# Substitutions in a minibinder against a Pediococcus IpaB EvcA family protein

The starting design is a 64-residue minibinder with β-strands followed by a helix. The model cannot place it reliably on its target, an IpaB EvcA family protein from Pediococcus (possibly one domain of it).

Target: MSDIKLNSEVKELLDEVNEKISGEVTFDYGTEKSGYVRYDQSYQSWQNGDLIIHVKDITAPNYTVSHELRHALLDATGYPMISFNLTSGHQDFDEQLMIVTTTLYDTVTHLNIYNWQKSHGLLTNEVQTEYLKGVQQTIKPEEKGKMDGMMHLRLLTLLDALVFYGNDFDKVADQFQLDYPISLQGAQKVYQELIQKPVDSPFALRRTVVKAFEAFDAQLERWNLPTVGGKEFVTLGSVFSNRQLRLEVRQLFQISHSEIQDKATKQRAYIGIGVTDQQNAFVLPTPPQNKSEVFFKHMYGMSIKDLFEQLNLPYSVR

Starting design: NIEKKEEYHTKKYDIVLIEYSDGSAKLTVRNKNGFEVVQEISADDDDEFLRFLFRFFLLLALRN

Predicted structure:
Amino acid sequence: MSDIKLNSEVKELLDEVNEKISGEVTFDYGTEKSGYVRYDQSYQSWQNGDLIIHVKDITAPNYTVSHELRHALLDATGYPMISFNLTSGHQDFDEQLMIVTTTLYDTVTHLNIYNWQKSHGLLTNEVQTEYLKGVQQTIKPEEKGKMDGMMHLRLLTLLDALVFYGNDFDKVADQFQLDYPISLQGAQKVYQELIQKPVDSPFALRRTVVKAFEAFDAQLERWNLPTVGGKEFVTLGSVFSNRQLRLEVRQLFQISHSEIQDKATKQRAYIGIGVTDQQNAFVLPTPPQNKSEVFFKHMYGMSIKDLFEQLNLPYSVR
Amino acid sequence: NIEKKEEYHTKKYDIVLIEYSDGSAKLTVRNKNGFEVVQEISADDDDEFLRFLFRFFLLLALRN
Repeated sequence: MSDIKLNSEVKELLDEVNEKISGEVTFDYGTEKSGYVRYDQSYQSWQNGDLIIHVKDITAPNYTVSHELRHALLDATGYPMISFNLTSGHQDFDEQLMIVTTTLYDTVTHLNIYNWQKSHGLLTNEVQTEYLKGVQQTIKPEEKGKMDGMMHLRLLTLLDALVFYGNDFDKVADQFQLDYPISLQGAQKVYQELIQKPVDSPFALRRTVVKAFEAFDAQLERWNLPTVGGKEFVTLGSVFSNRQLRLEVRQLFQISHSEIQDKATKQRAYIGIGVTDQQNAFVLPTPPQNKSEVFFKHMYGMSIKDLFEQLNLPYSVR
Repeated sequence: NIEKKEEYHTKKYDIVLIEYSDGSAKLTVRNKNGFEVVQEISADDDDEFLRFLFRFFLLLALRN
């Protein structure tokens, strides 16, 4: 068993998470010390109401543990989560879409999480060096003046780096400009869209995730590259005011018959998309045969609260 | 030596996939304005992650 010592700030955060969950947090430490930090070095799982934080790499255990604890705290306090209710019909493609869109979602949460870690002394010079090495382990330098199939990965990776360094970005700017000039420019455009307002509430998180899916695809379009389509593929948890819960479904959502399949039925999905943001907020059950018009007329007339509770759809109240 | 050549035409892209007898491959994705991106895999490339990215890029282009 590794002799890992968590500092006082991390222990206080641990106590806060333990207060918010029904069970308790436990840790499963690995033995790897790669000398860099990266998102794939840790993860969370649940067992009998307990949260298990798996720290596969112990290069920077206070950074990694606090990072995972902050994710858990946001989840436990009503911050919207993503889910994957659609399939392209190709399992490996779905898995890659899930990785890309989950990474993008997580980077938006990092606007909150890295800020907390920085203000609590957890983003030390050593951690910042280890993070840079993690970037360099993930993406290869661009060939001069050329784009390739790695541009999606470079855009994701550099976007998270901009969020991680924040005001300290000057420390790495010359290196990133040398290695990733096209991708850095694109990542800066996406980043600017994400920092317009702080990510300090469930509503702010949701709004910024929608912007992230939009801005990411807009940047791919500027590069003449295929878009990911995260707004349609990803179901994003809803945040409603009490007034919105009393509105009719038609006032907040449009039901769309997608070309993408419902994962459960393998038939083309019916998706509730927000009328304002065009974000997939839920996937509907298939309507009864030959009665789709009546089925949808009924659903459009329901209150938001009645629909979400009848379908057991998660939501937060702001 | 070309072993397999596939062409696809979507609303947004003209796509050419060429697989060579030595195991190398070339994917060209061109938009309607003639801008194109080329991704290649060499015969000596044994990185399964690069081959997965190659397929992902193809499937993204086909969906658009």

All structures and effects here are computed, with outcomes drawn from interface scores and none from experiment. Each round alters the baseline, the best design so far.

## The second strand and the C-terminal end

In round 1, Y13P comes out behind in the prediction. Binder position 13 lies in the second strand, where proline removes a backbone hydrogen-bond donor. Neither design docks reliably, so contacts cannot explain the result.

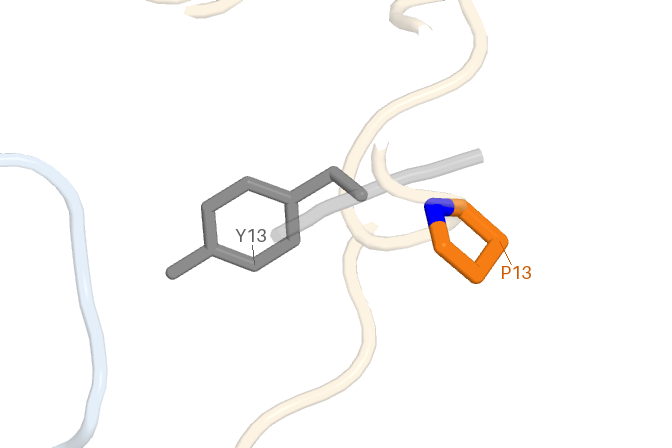
Y13P, with the old binder overlaid on the new pose and no target residue near enough to draw; close-ups show old side chains in gray, new ones in orange and target residues in blue. In every panel, a dashed line is a polar contact in that particular model; the text counts only contacts that most of the models share.

In round 2, Y13I is inferior by the score. Isoleucine generally suits strands, but the binder's placement remains uncertain.

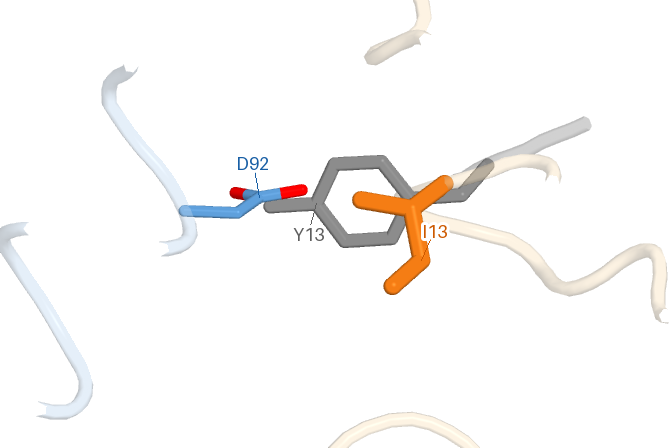
Y13I near target D92, with the old binder overlaid on the new pose.

Round 3 tests L60Y, which is predicted to be harmful. It puts a bulky ring with a hydroxyl late in the binder's helix, and no dependable pose emerges.

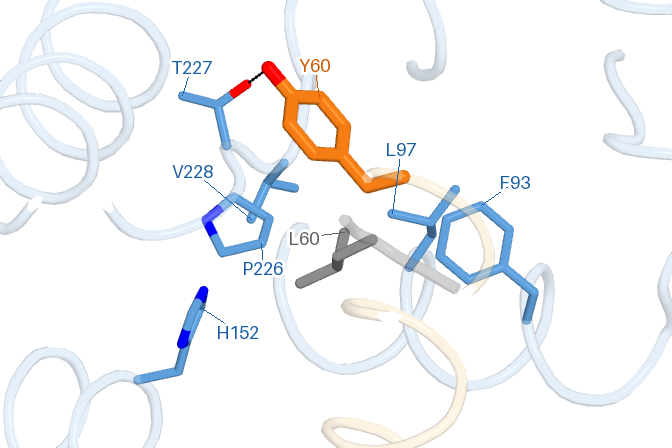
L60Y with target F93, L97, H152 and P226 to V228.

L60E, in round 4, is less likely to bind, by the model. A negative charge replaces a hydrophobic side chain, again without a settled interface to interpret.

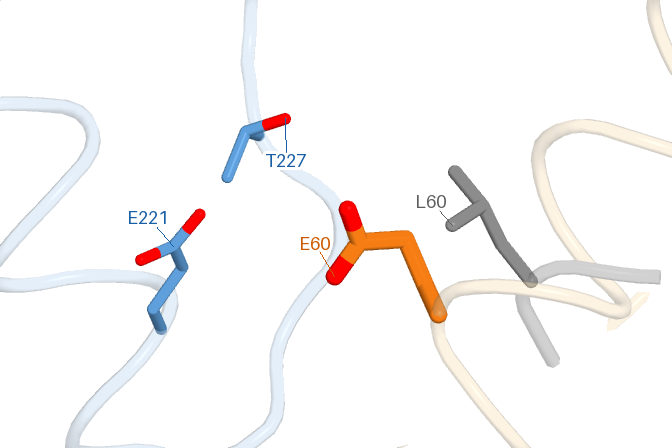
L60E near target E221 and T227, with the old binder overlaid on the new pose.

In round 5, L60I also falls behind in the prediction, and docking stays unresolved. Isoleucine is as hydrophobic as leucine but branches nearer the backbone, so shape or helix preference may matter here.

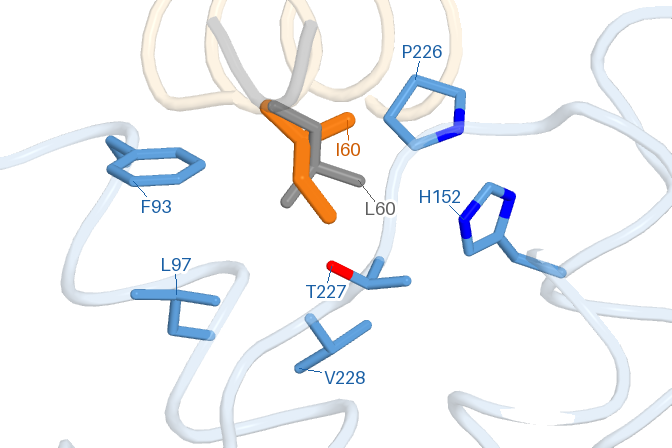
L60I with target F93, L97, H152 and P226 to V228.

Round 6 brings N64I, which is inferior by the score. The binder's last residue loses its polar amide, but without a trustworthy pose the cause is unclear.

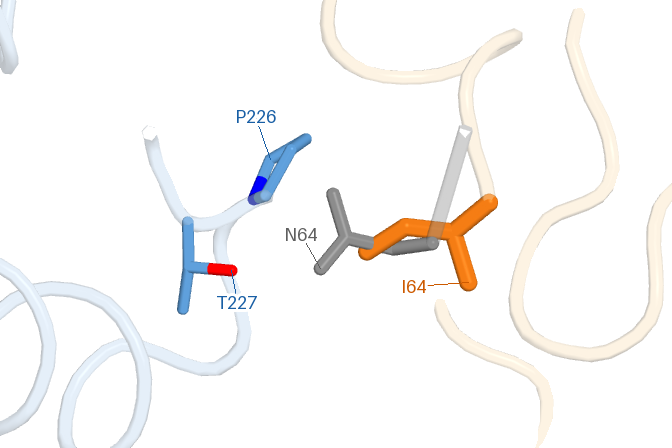
N64I beside target P226 and T227.

In round 7, Y13F comes out ahead in the prediction and becomes the baseline. The binder now has a defined pose, with F13 against L225 and P226 in a target loop. Since tyrosine, proline and isoleucine all fare worse, this nonpolar patch seems to suit an aromatic ring without a hydroxyl.

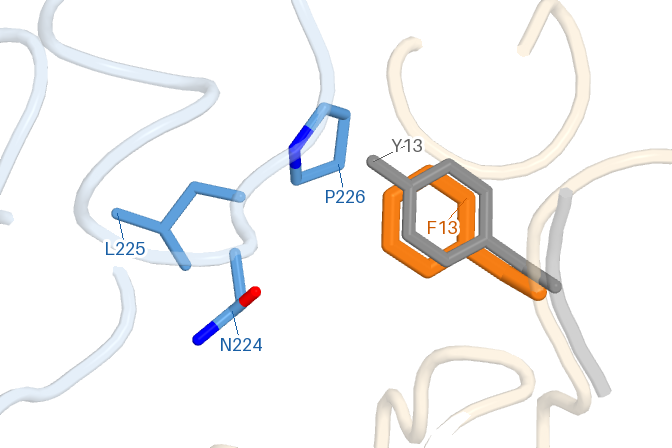
Y13F beside target N224, L225 and P226.

## The helix face and its edges

In round 8, L53F is far superior by the score and is carried forward. In the binder's helix, L53 touches only target M150, whereas F53 also reaches V100, H152, L153 and L156. The larger ring probably fills a mostly hydrophobic pocket that leucine leaves partly empty.

Elsewhere, binder F35 gains target M147, and binder F49 gains target R38 and T138. Binder N31 and L60 lose their packing with target N224 and T227, respectively.

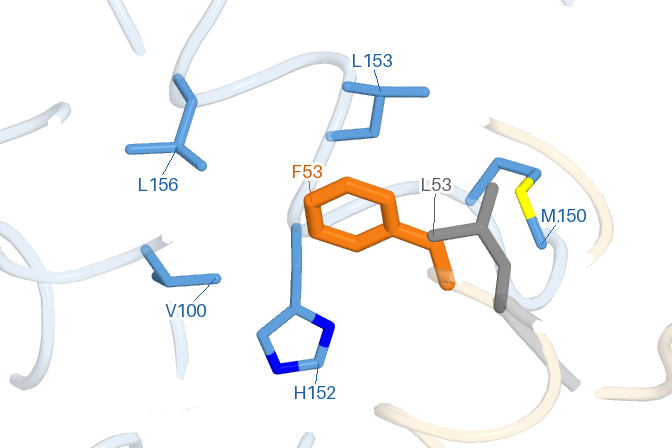
L53F among target V100, M150, H152, L153 and L156.

In round 9, F57L + L62I + N64Q is more likely to bind, by the model, and all three enter the baseline. In the binder's helix, L57 keeps the contacts of F57 with target G149 and P226 but gives up H152 and L225. Binder position 62 has no persistent partner before or after. Like N64, binder Q64 rests against target P226 and hydrogen-bonds to T227, and it adds a bond to the T227 backbone.

The two contacts lost in round 8 return, and binder F52 meets target V100. Glutamine's longer reach may help, but no substitution can be credited alone.

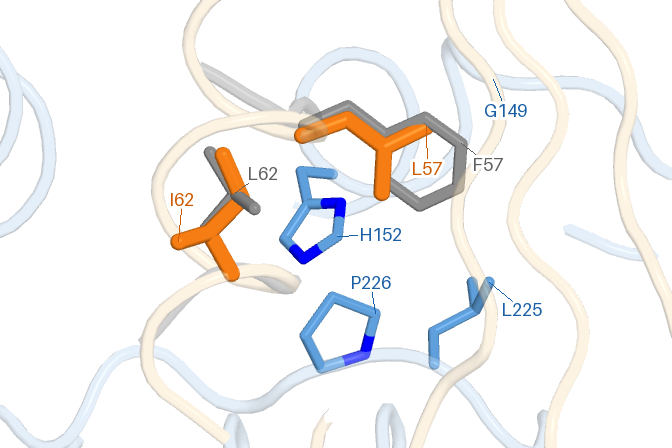
F57L + L62I, with target G149, H152, L225 and P226.

R63A, in round 10, is predicted to be harmless, with about the same score, and is not kept. Either side chain at this helix position touches target F93, suggesting that the charge contributes little. Binder A61 loses target P226, and binder Q64 loses one hydrogen bond to target T227, at no evident net cost.

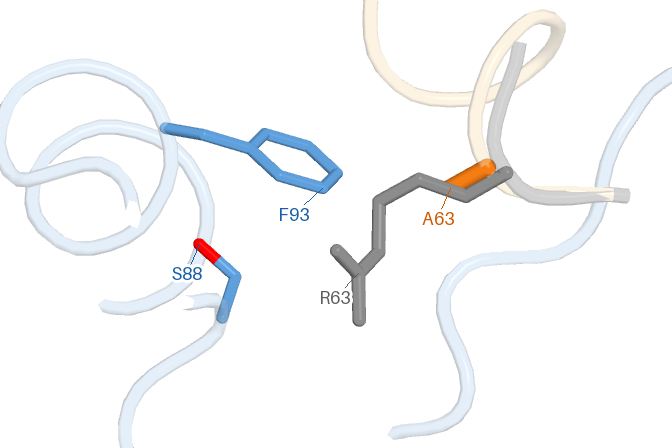
R63A near target S88 and F93.

In round 11, F52I + A61R + Q64M comes out far behind in the prediction, and the pose is no longer reliable. In the baseline, binder F52 lies against Q96, I99 and V100 of a target helix, with a backbone hydrogen bond to Q96. Binder A61 and Q64 both touch target P226. Isoleucine offers less surface, arginine may crowd P226, and methionine cannot replace glutamine's side-chain hydrogen bonding to target T227. Any of these could contribute.

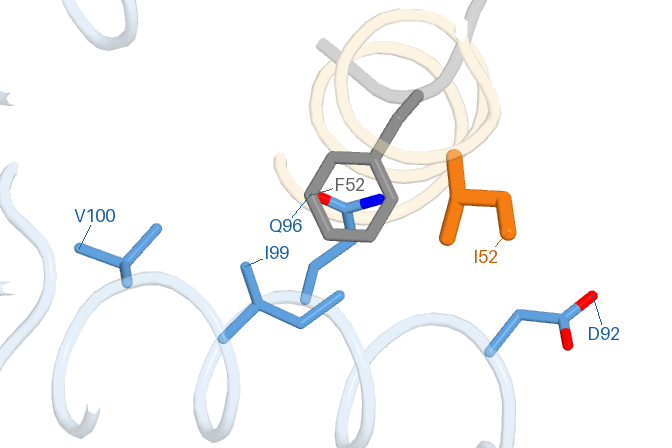
F52I with target D92, Q96, I99 and V100.

Round 12 tests F56R, which is predicted to be very harmful. In the binder's helix, F56 nestles among target F93, Q96, L97, V100 and V228. R56 keeps Q96 and V100, hydrogen-bonds to Q96 and reaches H152, but loses the other three. The new bond apparently cannot pay for putting a charge in a hydrophobic site.

Binder L59 gains target D92, while binder Q39, F49 and F52 lose target M150, R38 and V100, respectively.

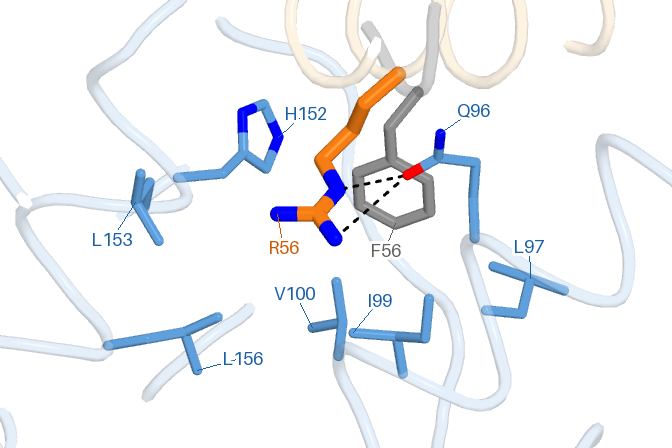
F56R among target Q96, L97, I99, V100, H152, L153 and L156.

In round 13, D47H + L50F + F53I is far less likely to bind, by the model. In a binder loop, D47 only grazes target K140, and H47 has no lasting contact. Binder position 50 trades target M150 for K140. Binder I53 touches just target G149 and M150, leaving the pocket that F53 occupies. That retreat fits round 8, although its effect is not isolated.

Binder F56 gains target H152, but binder Q39 and F49 lose target M150 and R38, respectively, and the backbone bond between binder F52 and target Q96 disappears.

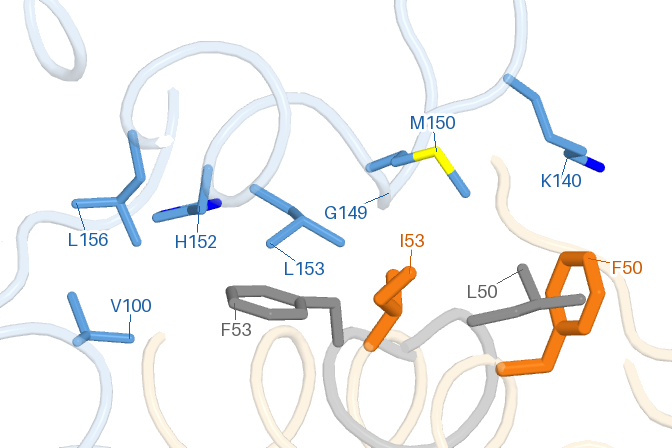
F53I + L50F with target V100, K140, G149, M150, H152, L153 and L156.

In round 14, F13G + L57H + R63Y is far inferior by the score, and the model can no longer place the binder. Glycine removes the ring that lies against target L225 and P226. Histidine puts a polar ring where leucine meets target G149 and P226, and tyrosine replaces the arginine beside target F93. Round 7 makes the loss of F13 a plausible cause, but the three effects cannot be separated.

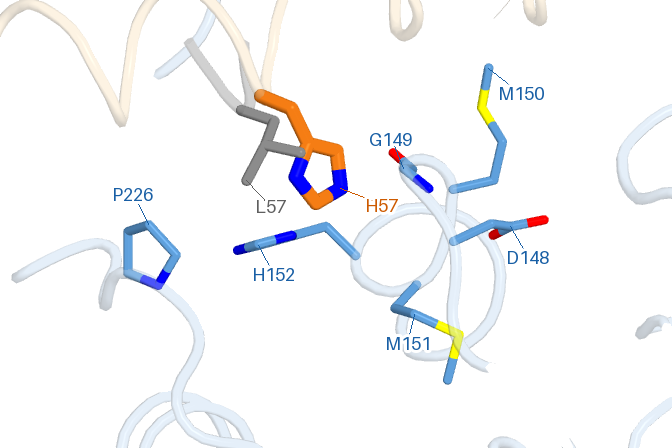
L57H beside target D148 to H152 and P226.

## The complete interface

The best design is that of round 9, carrying Y13F + L53F + F57L + L62I + N64Q. It comes out far ahead of the start in the prediction, with a confidently modelled interface.

Final design: NIEKKEEYHTKKFDIVLIEYSDGSAKLTVRNKNGFEVVQEISADDDDEFLRFFFRFLLLLAIRQ

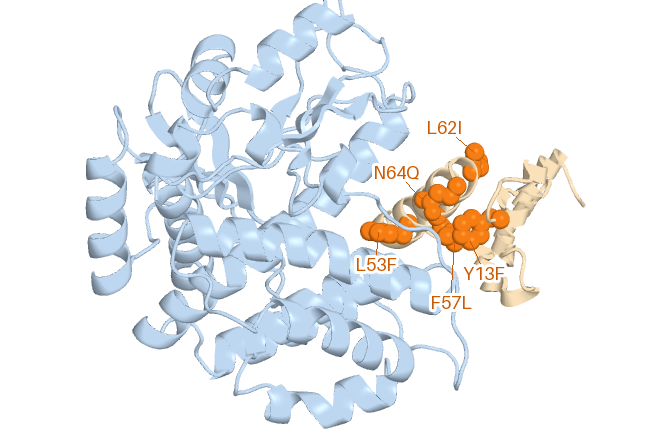
The whole final complex, with the target pale blue, the binder pale orange and side chains that differ from the start as orange spheres.

The predictions favor a hydrophobic helix face with phenylalanine at binder position 53, in the pocket around target V100 and L153, and at 56, against target F93, L97 and V228. Binder F49, F52, L57 and L60 extend that face, and strand residue F13 covers target L225 and P226. These three phenylalanines at 13, 53 and 56 have the clearest support from single substitutions.

Polar residues line the modelled edges. Binder N31, Q39 and Q64 hydrogen-bond to target N224, the G149 backbone and T227, respectively, and binder R55 forms a salt bridge with target D92. None of these bonds is tested in isolation. Binder position 63 tolerates alanine.

The predictions argue against arginine at binder position 56, a smaller aliphatic side chain at 53, and tyrosine, proline or isoleucine at 13. More tentatively, since those rounds lack a reliable pose, they favor leucine at 60 over tyrosine, glutamate or isoleucine, and an amide at 64 over isoleucine.